The surface that this minibinder covers on the bacterial response regulator MprA is built mostly from helices. It joins the start of the target's chain, the end of a helix with its following loop, and the helix nearest the C-terminus, and it mixes hydrophobic side chains with charged ones, many of them acidic. All structures and outcomes described here are computed predictions, and none comes from an experiment.

Target sequence: MKELARTKVLLIDDDPLFLRSMGNTFEEMGFDVITAGDGVEGLKAYLDNRPDVVITDLIMPRMGGVSTCMEITRRASSEHQPIIILMTSMFHGSPHEHELPEMGAKVHIPKSTPPFDVVIIVEQLLERARSTESGS

Starting binder, 94 residues: SVSPEVKREFEARAERIKRIIGPRIFNKIVDYHERQMEISNRDMIVMLRMLERVMYKRADKAKTEEKRKEIEELIEQVRALREEVSRDLAEEEQ

This is the structural model for those sequences.
Amino acid sequence: MKELARTKVLLIDDDPLFLRSMGNTFEEMGFDVITAGDGVEGLKAYLDNRPDVVITDLIMPRMGGVSTCMEITRRASSEHQPIIILMTSMFHGSPHEHELPEMGAKVHIPKSTPPFDVVIIVEQLLERARSTESGS
Amino acid sequence: SVSPEVKREFEARAERIKRIIGPRIFNKIVDYHERQMEISNRDMIVMLRMLERVMYKRADKAKTEEKRKEIEELIEQVRALREEVSRDLAEEEQ
Repeated sequence: MKELARTKVLLIDDDPLFLRSMGNTFEEMGFDVITAGDGVEGLKAYLDNRPDVVITDLIMPRMGGVSTCMEITRRASSEHQPIIILMTSMFHGSPHEHELPEMGAKVHIPKSTPPFDVVIIVEQLLERARSTESGS
Repeated sequence: SVSPEVKREFEARAERIKRIIGPRIFNKIVDYHERQMEISNRDMIVMLRMLERVMYKRADKAKTEEKRKEIEELIEQVRALREEVSRDLAEEEQ
């Protein structure tokens, strides 16, 4: 019960409608949601909250998604590595997490992916992380 | 694939879960996972965790201790079922 109670997701995007739509969907599915409007705010939110999952837009003002992921990775502890998902409009194929689901690895998915499908991807990644810890 | 026993155990609880989390969210989670011709053990584990997560949020916001305990009892039953499926998955992967 406690292992599900406080799963935090940080959403980083400069489009407030995207943040609202994605955030509402994650809230409905039982996640605690934190939002940030750009990479600078996103890094600060990461450091302040240490979320379990980070979902960031690739292209944002001031600090892009790649730079944001690099800074988060550099500052994450060895004991708490977040799952990082990069959302990009440049990705036209299948989401990479379906083909390359790796714990703590950066995963790229199309920004057109419906919010519910993003929740599914996050749940699959979280389950694989848990299976590894349980010795499966 | 998911055993008939696990399917029966889930179906026995499905209406109670649906009442707790609401038909819209319940159907969305369940319909997504059952679109496959046959649900796999891994898919069942993910589906059950998604249902547990939403039920936990409902228990956390329950207005009475009686309601909270009712939801928590069902969560534990679903958790026990998920643990059974996890054992089934581990055996498949050996």

The binder meets this surface mainly with its second and third helices, while its fourth lies against the target's N-terminus. Each trial makes one mutation in the running best binder, initially the starting design, and is compared with it.

Trial 1 makes V46K in the binder's third helix, where valine rests against the target's Q124. The variant is predicted to bind much more weakly. Lysine only grazes Q124, and the binder's neighboring I45 loses its contact with the target's E127. A long, charged side chain seems a poor substitute for compact nonpolar packing here, even with acidic target residues nearby.

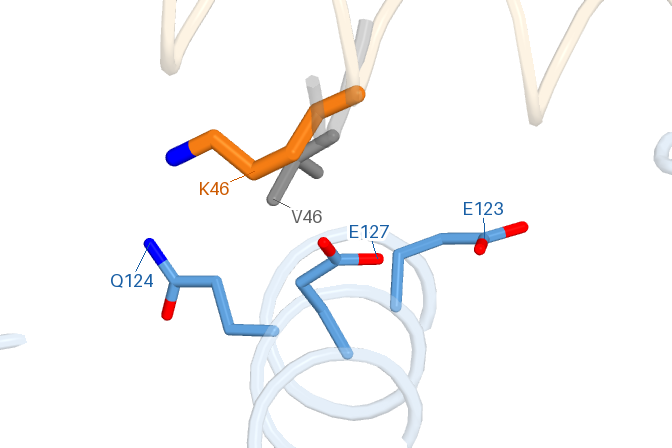
V46K beside target residues E123, Q124 and E127, with the old side chain in gray, the new one in orange and the target's residues in blue. The close-ups each come from a single predicted structure, whose polar contacts are dashed; a bond that most other predictions lack is treated as absent in the text.

Trial 2 tests R53W, further along the same helix. The arginine hydrogen-bonds to the target's T7 and L4 backbone, lies against G30 and F31, and forms a salt bridge with E123. Predicted binding is far weaker with tryptophan. No reliable bound arrangement emerges, so there are no new contacts to describe. The rigid ring presumably cannot replace an arginine that links separate segments of the target.

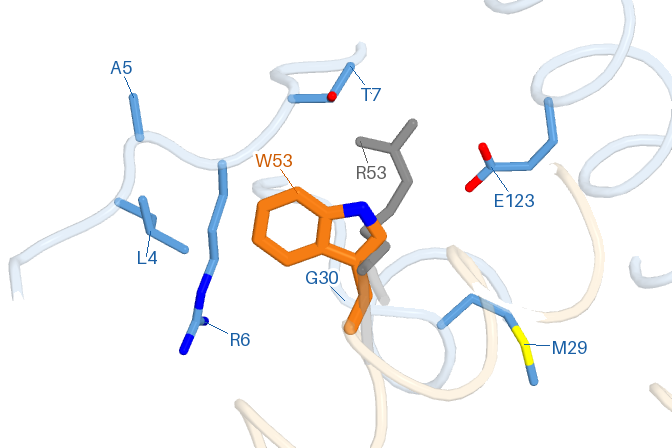
R53W with target residues including L4, T7, G30 and E123.

In trial 3, R79S replaces a fourth-helix arginine that pairs with the target's E3. This design is predicted to bind more tightly and becomes the running best. Serine makes no lasting target contact, but the binder's R42 now leans on the target's R128, and its K57 hydrogen-bonds to the target's F31 backbone. The benefit may be indirect, and the lost salt bridge was apparently worth little, as is often true of ion pairs at the edge of an interface.

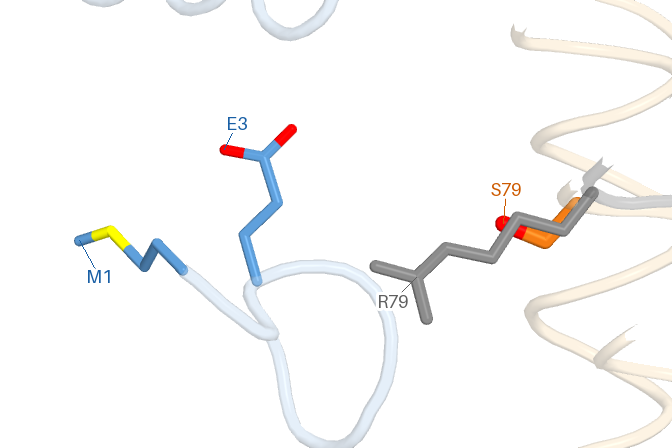
R79S near the target's M1 and E3.

Trial 4 introduces R53M, exchanging the arginine that bonds to the target's L4 backbone, T7 and E123. The result is predicted to bind much more weakly. Methionine still fits against the target's L4, G30 and F31, but the hydrogen bonds and salt bridge are gone. Since the packing survives, the loss points to the value of arginine's polar tip.

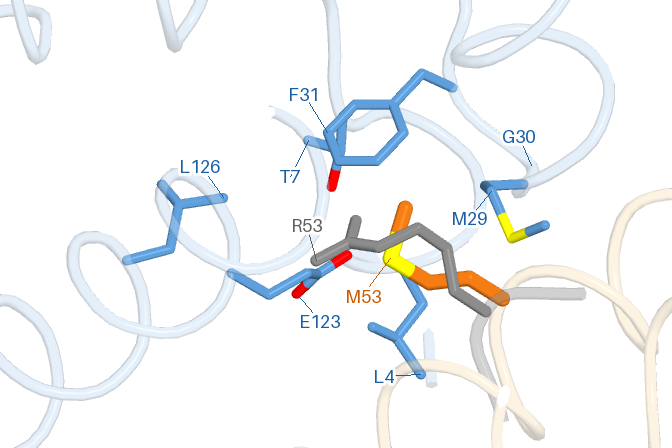
R53M among target residues including L4, T7, F31 and E123.

Trial 5 makes D43S at a third-helix position with no steady contact to the target. The mutant is predicted to bind more tightly, and D43S joins R79S in the running best. Serine also stays clear of the target, so the contacts do not explain the gain. One possibility is that removing a negative charge eases the approach to an acidic surface.

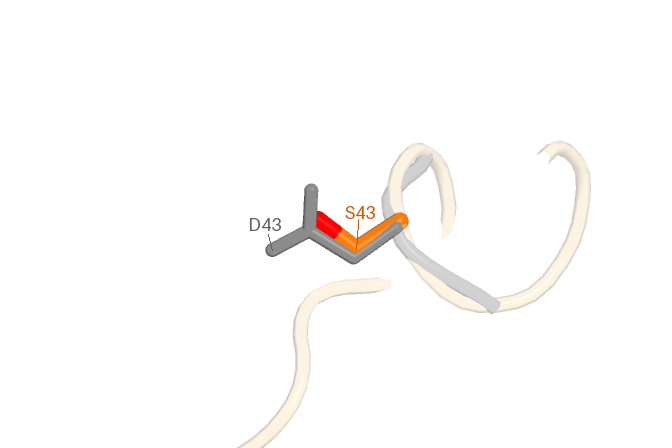
D43S, with no target residue close enough to be drawn.

Trial 6 moves to the second helix with I25L, where isoleucine touches the target's M29. With leucine, the binder is predicted to bind more weakly. The new side chain reaches both E28 and M29 of the target, while the binder's R49 shifts its packing from the target's E127 to R130. The two isomers differ only in branching, which suggests that shape matters here and that touching more residues need not mean fitting better.

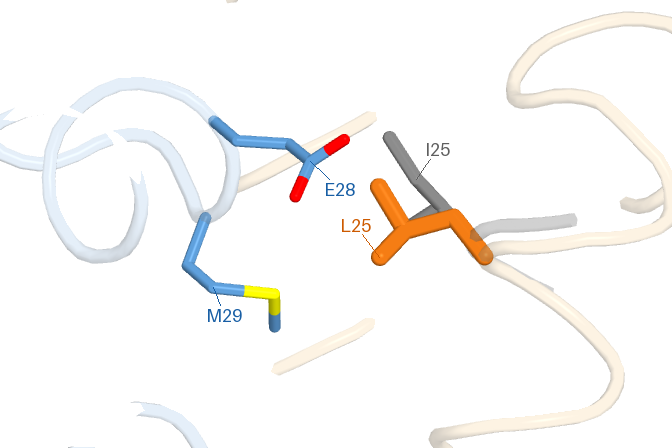
I25L beside the target's E28 and M29.

Trial 7 applies R53M to the running best that now includes D43S, where arginine still bonds to the target's L4 backbone, T7 and E123. Once again, much weaker binding is predicted. Methionine keeps only nonpolar contact with the target's L4 and F31. The gain from D43S evidently cannot make up for the missing polar network.

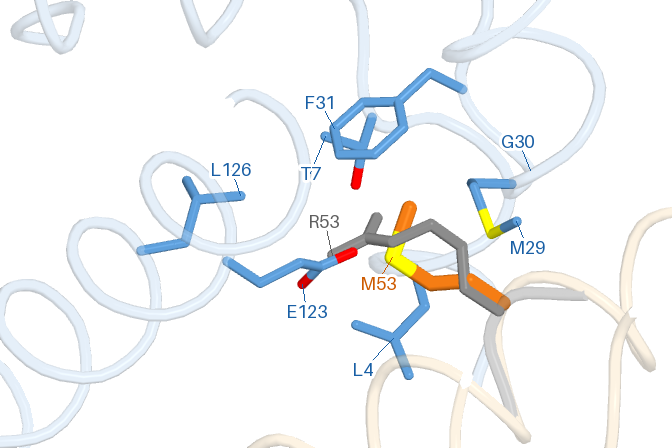
R53M in the design carrying D43S, with target residues including L4, T7, F31 and E123.

In trial 8, M50R changes a third-helix methionine that nestles against the target's F116, I120 and E123. The variant is predicted to bind far more weakly, and it cannot be placed on the target with confidence. Although arginine could in principle pair with E123, it would probably have to bury its charge beside the hydrophobic F116 and I120, at a high cost in lost hydration.

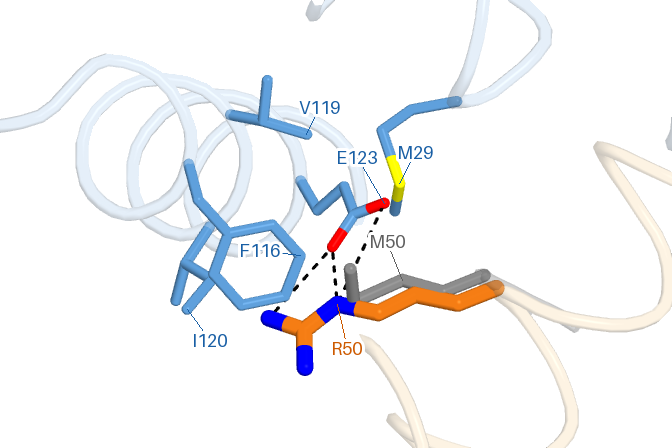
M50R with the target's M29, F116, V119, I120 and E123.

Trial 9 returns to R53W, this time alongside R79S and D43S. The arginine being replaced spans the target's L4, T7, G30, F31 and E123. This version too is predicted to bind much more weakly, again without a dependable bound structure. The same result in two backgrounds suggests that the mismatch lies in the site itself.

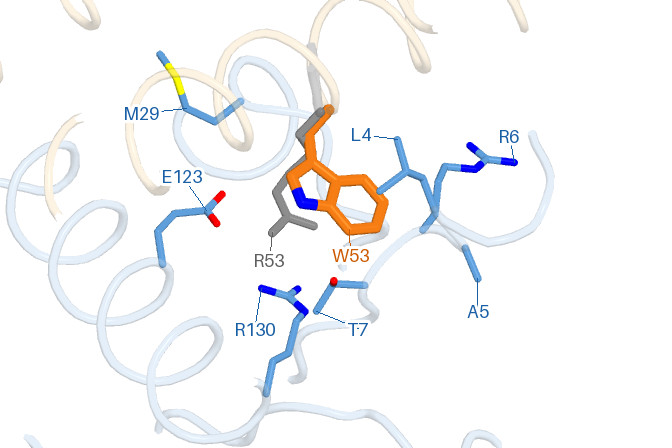
R53W with target residues including L4, T7, E123 and R130.

Trial 10 tries M50V at the methionine that meets the target's F116, I120 and E123. Predicted binding falls sharply. Valine keeps I120 and E123 but does not reach F116, and the binder's I25 comes away from the target's M29. Taken with M50R, this implies that the position needs both nonpolar character and length, which methionine supplies together.

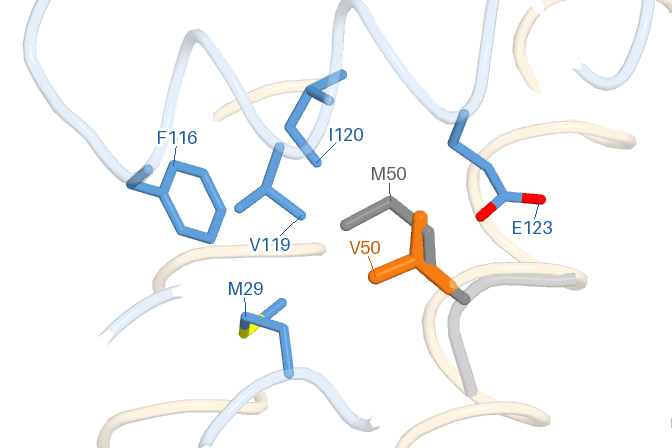
M50V facing target residues including F116, I120 and E123.

Trial 11 makes K57L toward the end of the third helix, where lysine lies over the target's G30. The design is predicted to bind about as tightly as before, and the running best stands. Leucine covers the target's G30 and E28, while the binder's Y32 trades contact with the target's F116 for a hydrogen bond to Q124. Leucine may simply do the same job as the hydrocarbon stem of lysine.

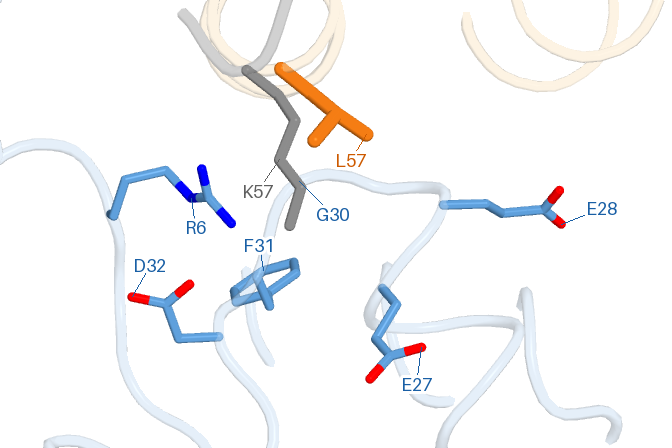
K57L near target residues including E28, G30 and D32.

In trial 12, R42G removes a third-helix side chain that sits against the target's R128, close to its like charge. Predicted binding is essentially unchanged, so the mutation is not carried forward. Glycine has no stable target contact, and elsewhere the binder's K57 forms a salt bridge with the target's D32. Relief from repulsion may be offset by lost packing or by glycine's low preference for helices.

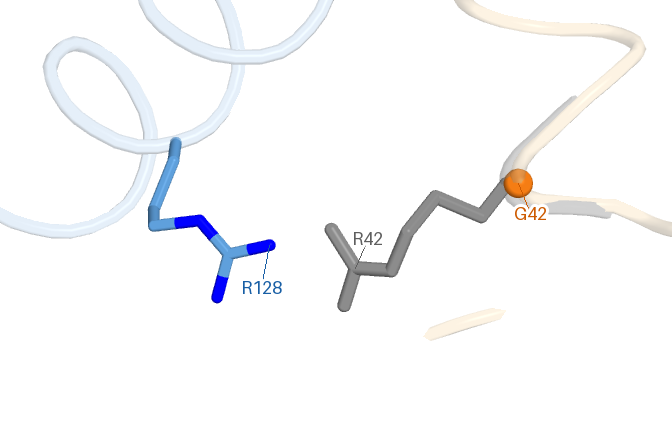
R42G beside the target's R128.

Trial 13 introduces H33F in the second helix, where histidine only brushes the target's I120. The new design is predicted to bind more tightly and takes over as the running best. Phenylalanine settles against I120, and the binder's K57 gains a salt bridge to the target's D32. The larger, nonpolar ring probably extends the hydrophobic cover that the binder's Y32 and M50 already give I120.

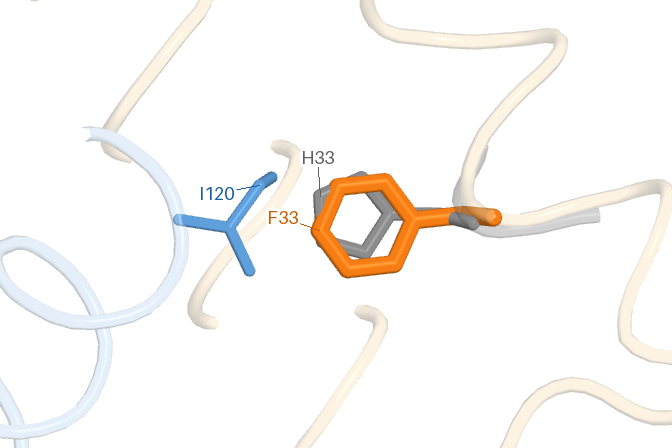
H33F beside the target's I120.

Trial 14 tests R53K, keeping a positive charge where arginine bonds to the target's L4 backbone, T7 and E123. The lysine variant is predicted to bind more weakly. It retains the bonds to T7 and E123 and the packing with the target's G30 and F31, but loses L4 and brings its charge near the target's R130. The penalty is smaller than for methionine or tryptophan, suggesting that charge does part of the work and that arginine's broad hydrogen-bonding group adds to it.

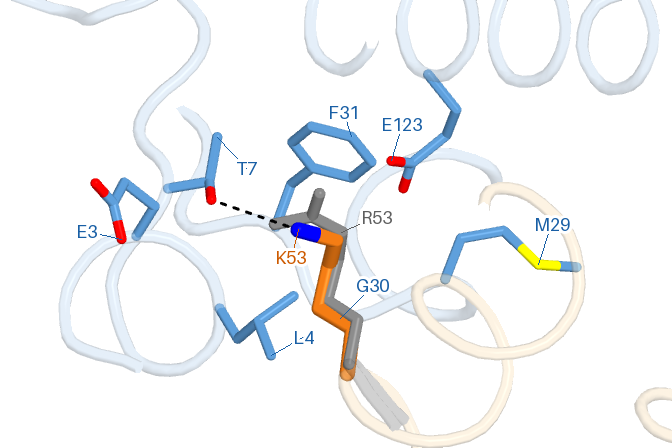
R53K among target residues including L4, T7, G30, F31 and E123.

Trial 15 makes I45Q in the third helix, where isoleucine leans on the target's E127. Weaker binding is predicted. Glutamine keeps that contact and adds a hydrogen bond, but E127 loses its salt bridge with the binder's R42 and its contact with the binder's V46. The new bond, which must compete with water, apparently does not repay the disturbance around it.

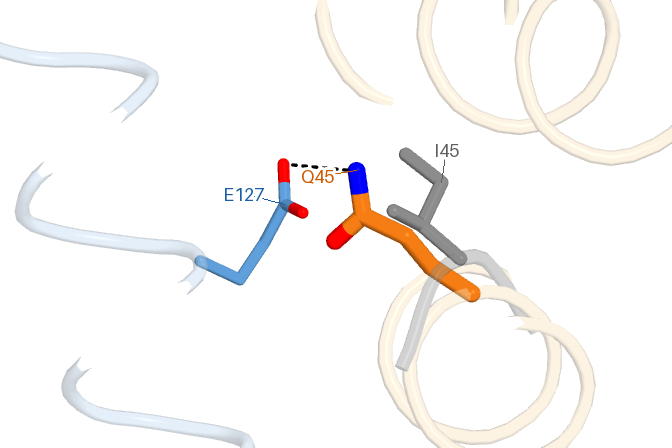
I45Q beside the target's E127.

In trial 16, S79E revisits the fourth helix, where serine lies just within reach of the target's M1. There is no clear change in predicted binding, and serine stays. Glutamate likewise only skims M1. As an acidic and a neutral residue fare alike, the position seems to contribute little directly once the arginine is gone.

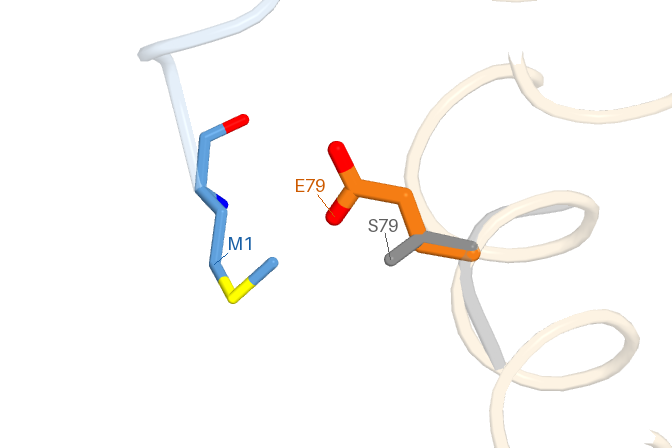
S79E near the target's M1.

Trial 17 applies Y56M to a third-helix tyrosine that lies across the target's M1, L4 and A5 and hydrogen-bonds to the M1 backbone. The mutant is predicted to bind more weakly. Those contacts give way to a hydrogen bond from the methionine's backbone to the target's R6, and the binder's R53 loses its bond to the target's L4 backbone. The tyrosine may hold the target's N-terminal segment in a position that also suits R53.

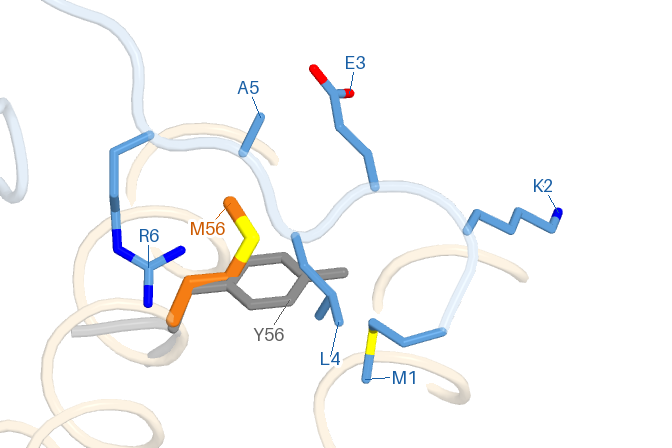
Y56M alongside the target's residues M1 through R6.

Trial 18 reverses a charge with K57E, at a lysine that now touches the target's G30 and pairs with D32. With glutamate, the design is predicted to bind more weakly. The side chain leaves both partners and rests on the target's R6. Since leucine was tolerated here in an earlier background, repulsion from D32 is a likelier cause than a strict need for lysine.

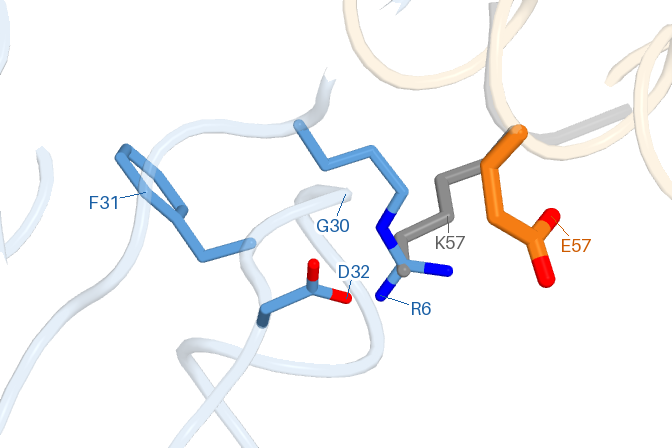
K57E with the target's R6, G30, F31 and D32.

Trial 19 makes R68L in the fourth helix, at an arginine with no persistent target contact. Predicted binding stays about level, and the running best is retained. Leucine does not engage the target either, as expected for a position outside the interface.

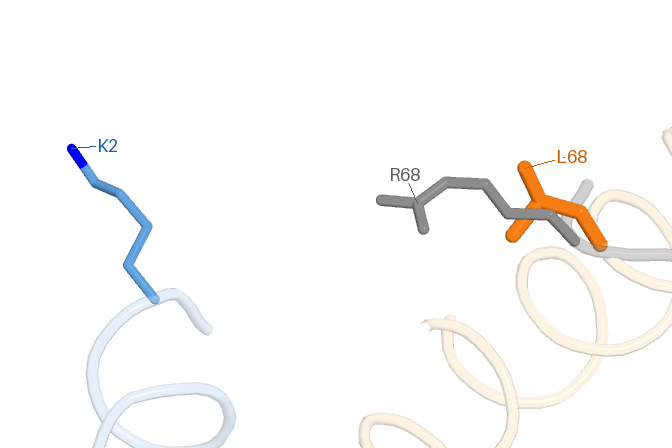
R68L near the target's K2.

The best design of the series is that of trial 13, carrying H33F+D43S+R79S, and it is predicted to bind much more tightly than the starting design.

Its sequence: SVSPEVKREFEARAERIKRIIGPRIFNKIVDYFERQMEISNRSMIVMLRMLERVMYKRADKAKTEEKRKEIEELIEQVSALREEVSRDLAEEEQ

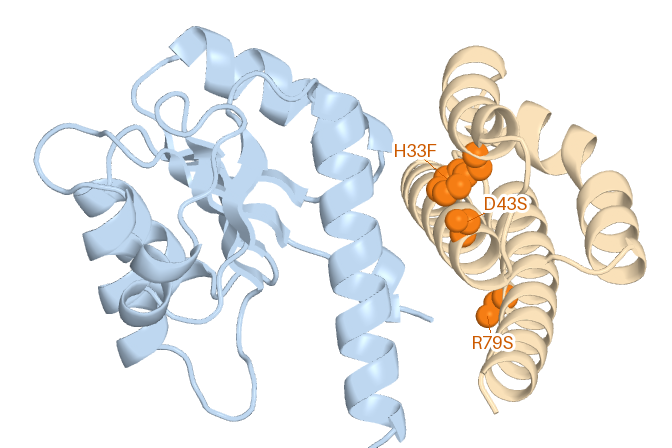
The whole final complex, with the target in pale blue, the binder in pale orange and the side chains that differ from the start as orange spheres.

Against this face of MprA, the predictions favor a binder anchored by its third helix. Binder position 53 needs arginine to join the target's L4 backbone, T7 and E123; lysine falls short, and methionine and tryptophan fall much further. Position 50 calls for a long, flexible nonpolar side chain, here methionine, that reaches the target's F116 as well as I120. Compact valine at 46 and isoleucine at 45 suit the stretch around the target's Q124 and E127, while tyrosine at 56 suits the target's N-terminus. In the binder's second helix, the preference is for phenylalanine at 33 against the target's I120 and isoleucine at 25 against its M29.

At the margins, the predictions favor serine over aspartate at binder position 43 and over arginine at 79, and they tolerate glycine at 42, leucine at 57 or 68, and glutamate at 79. They argue against a positive charge at 46 or 50, a negative charge at 57 near the target's D32, and giving up well-fitted nonpolar packing for the sake of an extra hydrogen bond.